Biochemist: The target is a cyclic nucleotide-binding domain-containing protein from a SAR324 cluster bacterium. What is the site like?

Structural biologist: It spans helices, strands and loops, and is largely hydrophobic, with many aromatic side chains. All the structures and binding effects we discuss are computer predictions, not laboratory measurements.

Biochemist: The target sequence is: MQFKDLNKKFKSIELRNGDILFTQGDKTGDGYIIQFGNIQLKTKATMDSKFPVLGPGEIFGVWKVLFEHEERFFTATAITHTSLVVIPEDFLKTELSKMNPFLKHCFKTWIQNHS

The starting design, a helical minibinder of 94 residues, is: STLLEIFAQSTSEIAVAIRSLGSEEAEILEKKFKRDFRKFMSDFEKGKISDEDFAKLLSKASKVMKSGSLESAKELVDFLAEVLEKVEEEEKSQ

In silico complex, binder last:
Amino acid sequence: MQFKDLNKKFKSIELRNGDILFTQGDKTGDGYIIQFGNIQLKTKATMDSKFPVLGPGEIFGVWKVLFEHEERFFTATAITHTSLVVIPEDFLKTELSKMNPFLKHCFKTWIQNHS
Amino acid sequence: STLLEIFAQSTSEIAVAIRSLGSEEAEILEKKFKRDFRKFMSDFEKGKISDEDFAKLLSKASKVMKSGSLESAKELVDFLAEVLEKVEEEEKSQ
Repeated sequence: MQFKDLNKKFKSIELRNGDILFTQGDKTGDGYIIQFGNIQLKTKATMDSKFPVLGPGEIFGVWKVLFEHEERFFTATAITHTSLVVIPEDFLKTELSKMNPFLKHCFKTWIQNHS
Repeated sequence: STLLEIFAQSTSEIAVAIRSLGSEEAEILEKKFKRDFRKFMSDFEKGKISDEDFAKLLSKASKVMKSGSLESAKELVDFLAEVLEKVEEEEKSQ
């Protein structure tokens, strides 16, 4: 599956202003592409409204799976009416499994030694 | 590959982790990260950057995401700059 085909192959969901997509600490692993609208990512440790706002074309929610981490790093909230393409967690895991064996080994070794 | 394109387009989460540190230095590091990560991924796709350096990038990014310290963010940003300098030096030697 080509990267540019993701928008055509995967389903979309819509969020209203104020809807929470996922919460920091959740074990869900789907990634998302913003078609329209805005998403704000926050952590529990930060209290400042200066958090970056993500807009159309940006991808988020993928690093939890790619780093093989158990939990979401952020709470993701729609701050406008927003449409997202859903990148399934099992698709991300499948793409990770296709990674070059040497690169996989290096990545796993570094994660074990520095986590 | 599709995974590499996903990585290249997904700078926002790491950038948010750096910005969440809340200092003026963190803002500078975030801007440097966004600029240099894009160039790094482009050079990696062109074969100019080794698989080992890519794995080190991922390890350093993971450390920023998991532990969230100014030192880890600086290490990540400094590593990106170091690798990009090596690529530029090699291109000048050709």

The first candidate combines V16P and M65R. Binder V16, in helix 2, rests on target L41, P52 and F74, while M65, in helix 4, meets F67, F73 and F74. Does it attach better?

Structural biologist: No, it is predicted to attach far less well, with no reliable binding pose. Proline may disrupt the helix, and arginine brings charge to an aromatic patch. Either could be responsible.

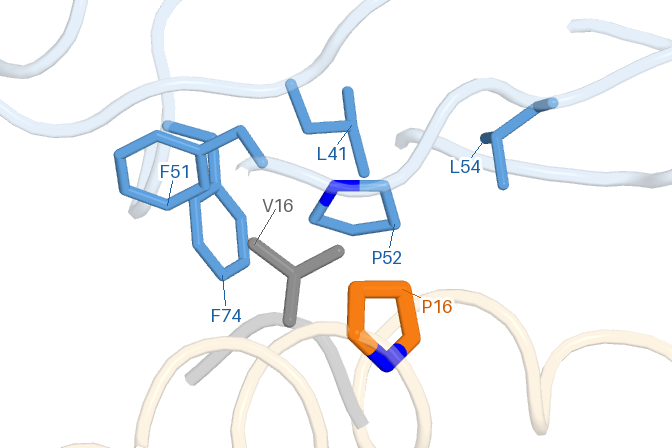
V16P near target L41, P52 and F74, with the old side chain gray, the new one orange and target residues blue. Each close-up shows one of several predicted models, with close polar atoms joined by dashes; the text goes by what most predictions agree on, which may be fewer bonds.

Biochemist: L58, in helix 4, lies against target W63 and F107. Is L58V favourable?

Structural biologist: It is neutral in the prediction, so the parent sequence stays. Valine keeps F107 and trades W63 for F67 and I111, apparently an even hydrophobic exchange.

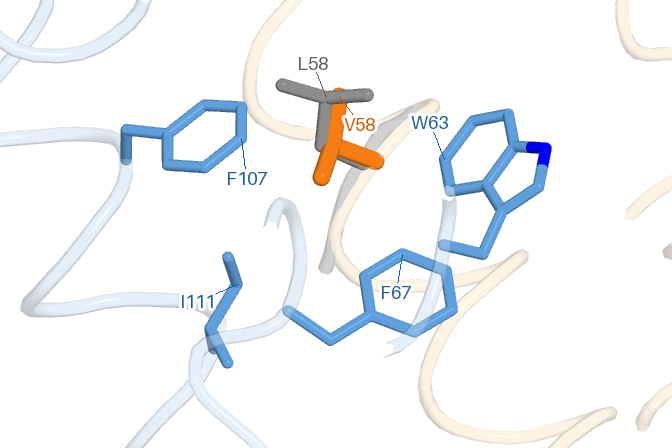
L58V with target W63, F67, F107 and I111.

Biochemist: A61, on the same helix, only grazes target F67. Is A61K an improvement?

Structural biologist: No, a large predicted regression, and the model cannot place the binder confidently. Lysine's charge is probably hard to accommodate beside aromatic side chains.

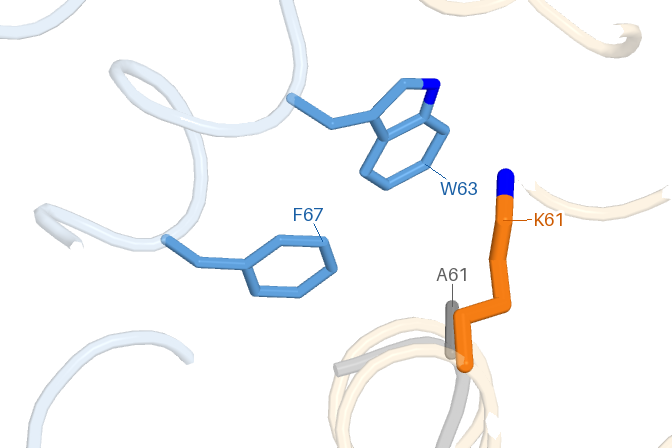
A61K beside target W63 and F67.

Biochemist: In helix 1, L3 touches target L66, E95 and L96, and Q9 touches F3 and I59. Would I regret ordering L3Y with Q9I?

Structural biologist: Probably, since predicted binding gets worse. Both keep their partners and the tyrosine adds target M99, though binder K66 loses target H69. These contacts don't clearly explain the decline or single out either substitution.

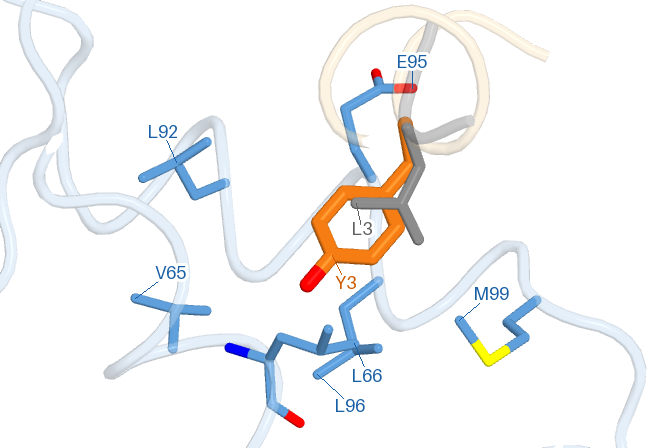
L3Y among target L66, E95, L96 and M99.

Biochemist: S20, in helix 2, brushes target T43 and T46, and F44, in helix 3, has no stable target contact. Which binds more strongly, the parent sequence or S20L with F44Y?

Structural biologist: The candidate is predicted to be stronger and becomes the parent sequence. Leucine reaches target F51 and F74, while tyrosine just skims L103. The added hydrophobic packing is a plausible cause, but neither substitution is tested alone.

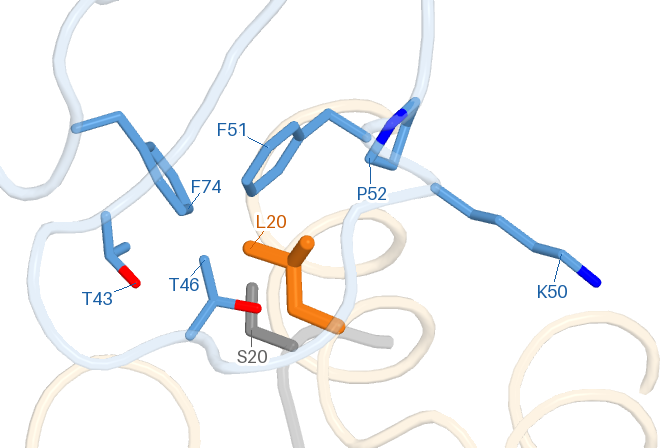
S20L with target T43, T46, F51 and F74.

Biochemist: Binder L3 now sits against target E95, L96 and M99, and M65 still meets F67, F73 and F74. Does L3R with M65S attach better?

Structural biologist: No, predicted attachment is much poorer, and no convincing pose emerges. Both swap a hydrophobic side chain for a charged or polar one, which likely costs packing, though their shares are unknown.

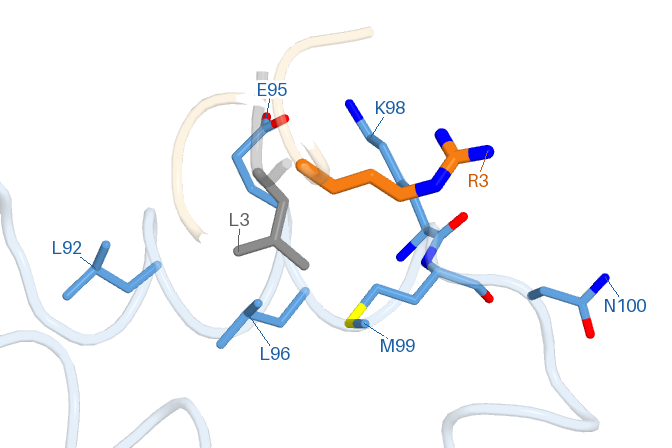
L3R near target E95, L96 and M99.

Biochemist: Next is L3V with E13N. Binder L3 has those same partners. E13, in helix 2, contacts target F60, G61, W63 and F74 and hydrogen-bonds to the backbone of G61, V62 and W63. Is the pair favourable?

Structural biologist: No, strongly unfavourable in the model, which finds no dependable pose. Asparagine is shorter and uncharged, so it may fail to hold that backbone, but the smaller valine could also contribute.

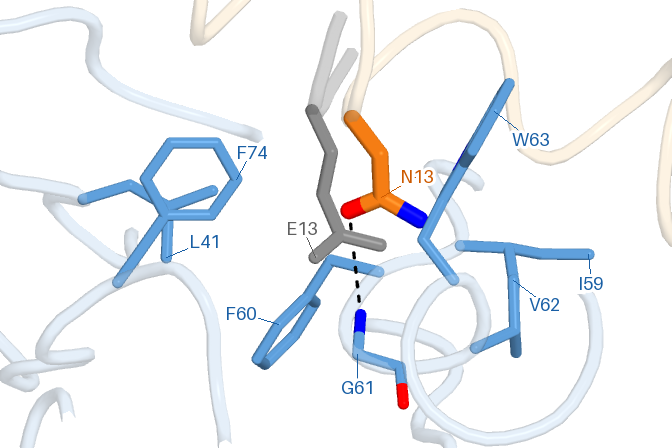
E13N beside target G61, V62, W63 and F74.

Biochemist: D51, in helix 4, leans on target F102. Does D51S improve binding?

Structural biologist: No, predicted binding is neither better nor worse, and D51 stays. Serine touches target F102 and L103, so the charge seems dispensable in this parent sequence.

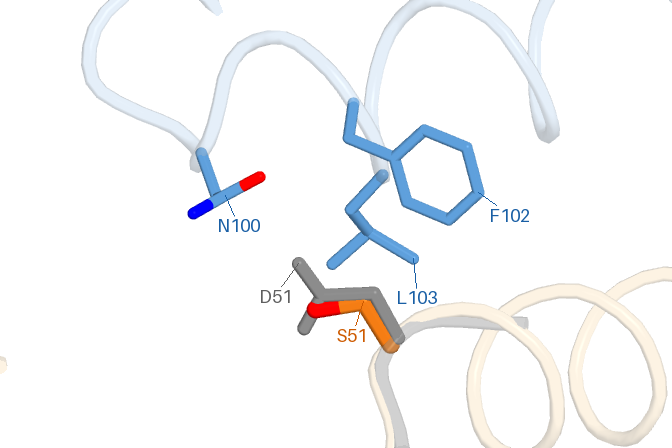
D51S with target N100, F102 and L103.

Biochemist: S62, further along helix 4, contacts only target F67. Would I regret ordering S62Y?

Structural biologist: No, it improves predicted binding and is carried forward. Tyrosine keeps F67, and both packs against and hydrogen-bonds to H69. It likely suits this spot by offering a ring and a polar tip together.

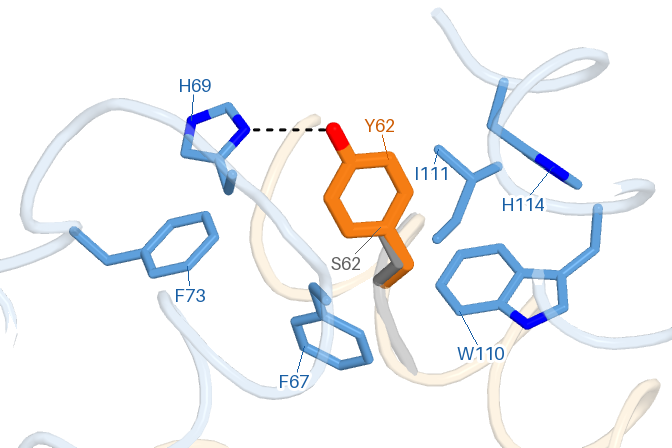
S62Y with target F67, H69 and F73.

Biochemist: S59, also in helix 4, touches target W110 and hydrogen-bonds to H114. How does S59G rank against the parent sequence?

Structural biologist: They look equivalent in the prediction, so serine stays. Glycine loses the hydrogen bond and hardly reaches W110, suggesting these contacts add little, although a new contact from binder F7 to target M99 might compensate.

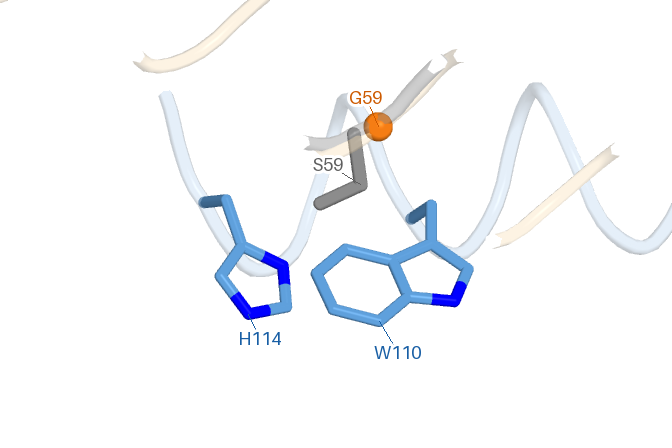
S59G near target W110 and H114.

Biochemist: That F7, in helix 1, rests on target W63 and L66. Does the binder attach better after F7Y?

Structural biologist: Yes, it is predicted to attach better, and F7Y joins the parent sequence. The ring keeps both partners and adds target V62, whose backbone it hydrogen-bonds to. The hydroxyl probably supplies a polar anchor without sacrificing packing.

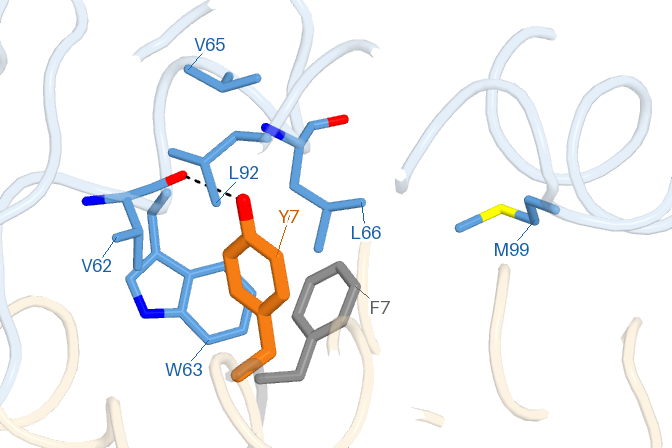
F7Y with target V62, W63 and L66.

Biochemist: Back to binder A61 and its light touch on target F67. Is A61I favourable?

Structural biologist: It is computed to be neither favourable nor harmful, so alanine remains. Isoleucine packs against target W63 and F67. Since a larger side chain fits, lysine's trouble was more likely charge than size alone.

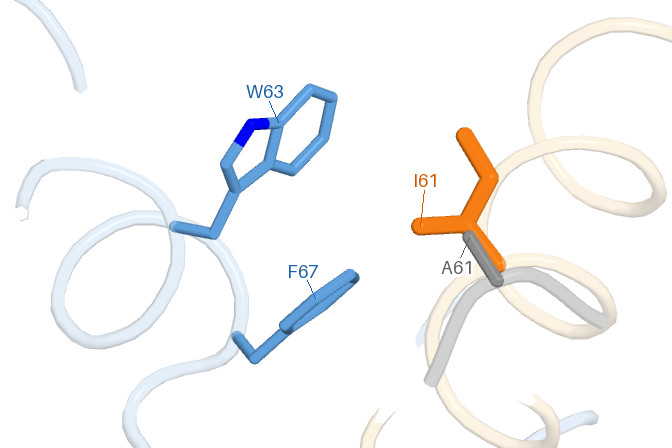
A61I beside target W63 and F67.

Biochemist: Binder Y62 now contacts target F67, H69, F73 and I111, and keeps its hydrogen bond to H69. Is Y62S an improvement?

Structural biologist: No, the model shows a large regression. Serine retains only F67, and binder K66 picks up H69. Losing both the ring's packing and the hydrogen bond is the likely cost.

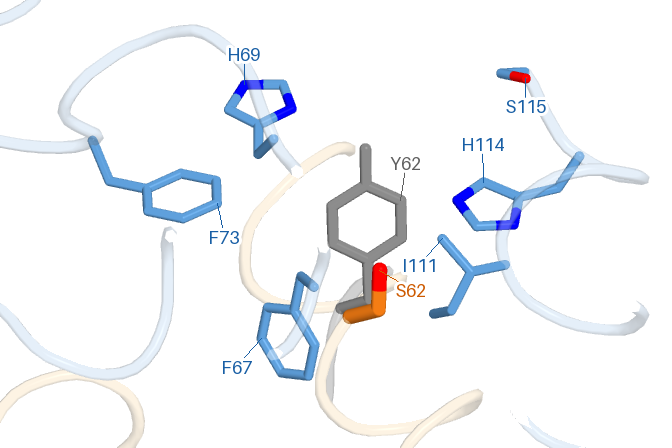
Y62S with target F67, H69, F73 and I111.

Biochemist: Starting from that same tyrosine and its contacts, would I regret ordering Y62F?

Structural biologist: Probably, as predicted binding gets much worse. Phenylalanine keeps target F67 and I111 but loses H69 and F73. Elsewhere, binder L20 loses target F51, and binder D51 its hydrogen bond to target N100. Only the hydroxyl is removed, so its bond to H69 appears central, perhaps positioning the ring too.

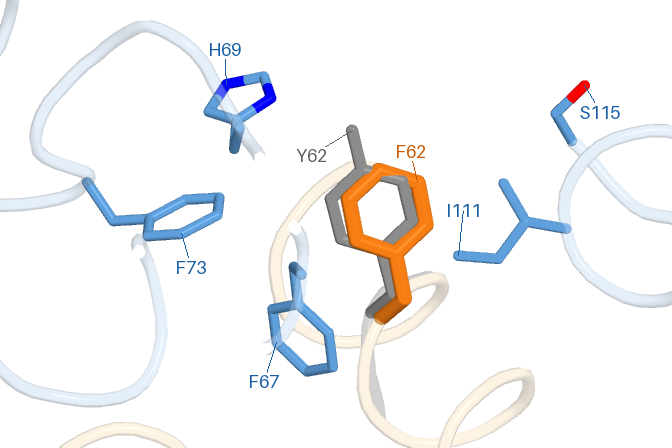
Y62F with target F67, H69, F73 and I111.

Biochemist: In the parent sequence, D51 has that bond to target N100 and touches F102 and L103. K63, also in helix 4, has no consistent target contact. Which is stronger, the parent sequence or D51S with K63R?

Structural biologist: The parent sequence is predicted to bind more strongly. Serine keeps only L103, and arginine scarcely reaches target H114. D51S alone was neutral, but that was before the N100 bond appeared, so either substitution could be at fault.

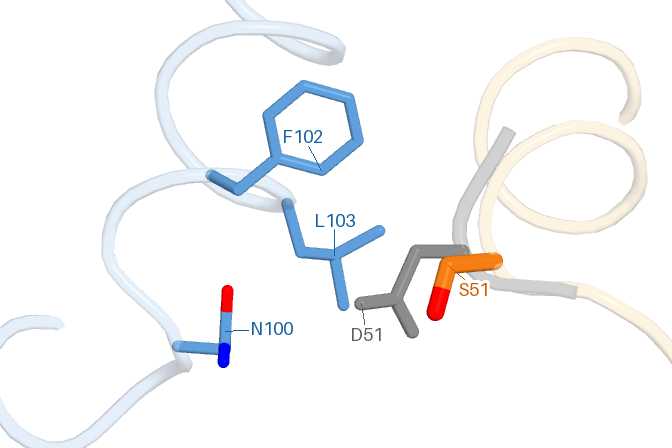
D51S near target N100, F102 and L103.

Biochemist: Binder E13 still contacts target F60, G61, W63 and F74, with backbone hydrogen bonds at G61, V62 and W63. Does E13W attach better?

Structural biologist: No, far less well by prediction. Tryptophan touches the same residues but replaces those bonds with one to the target's I59 backbone, and binder Y7 loses its bond to target V62. Glutamate's carboxylate probably accepts hydrogen bonds from backbone NH groups, which tryptophan cannot mimic. That also fits the result for the E13N pair.

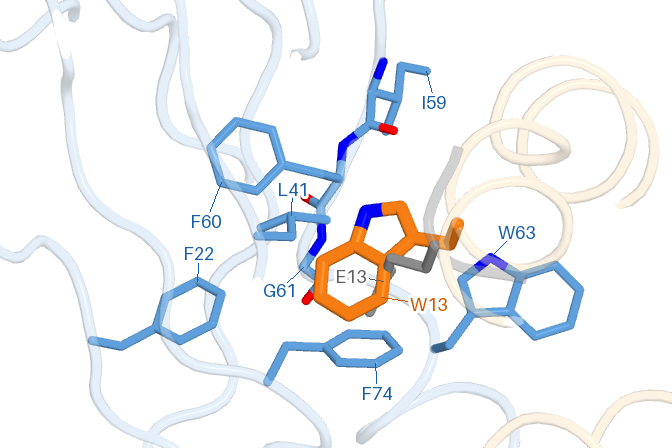
E13W with target I59, F60, G61, W63 and F74.

Biochemist: Which design comes out best overall?

Structural biologist: The one carrying F7Y, S20L, F44Y and S62Y. It is predicted to bind far better than the start, with a confidently modelled interface.

Its sequence is: STLLEIYAQSTSEIAVAIRLLGSEEAEILEKKFKRDFRKFMSDYEKGKISDEDFAKLLSKAYKVMKSGSLESAKELVDFLAEVLEKVEEEEKSQ

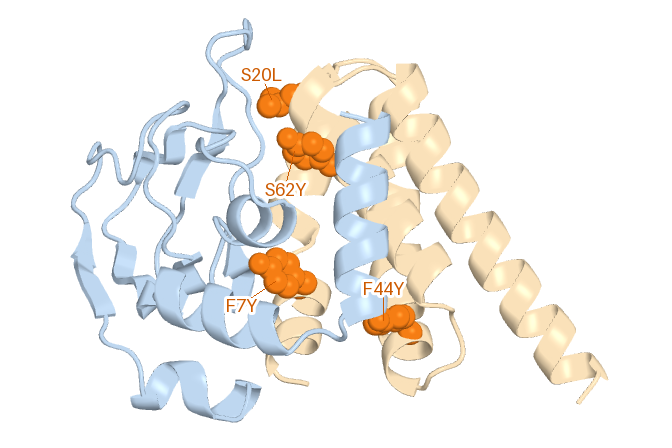
The final complex, with the target pale blue, the binder pale orange and side chains that differ from the start as orange spheres.

Biochemist: So what does this target want from a binder?

Structural biologist: The predictions favour hydrophobic packing secured by well-placed hydrogen bonds. The clearest preferences are binder E13 against the target's G61 to W63 backbone, Y7 bonding to the backbone of target V62, and Y62 bonding to target H69. At both tyrosines, phenylalanine does less well.

Around them, the predictions support keeping binder L3, V16, L20 and M65 hydrophobic, although that evidence comes from paired substitutions, as does the case for Y44. Binder position 58 tolerates valine, 59 glycine and 61 isoleucine, with no predicted gain, and D51 is best kept while it bonds to target N100.

They argue against lysine at binder position 61, losing the tyrosine hydroxyl at 62, or replacing E13. Less directly, they discourage proline at 16 and charged or small polar side chains at 3 and 65.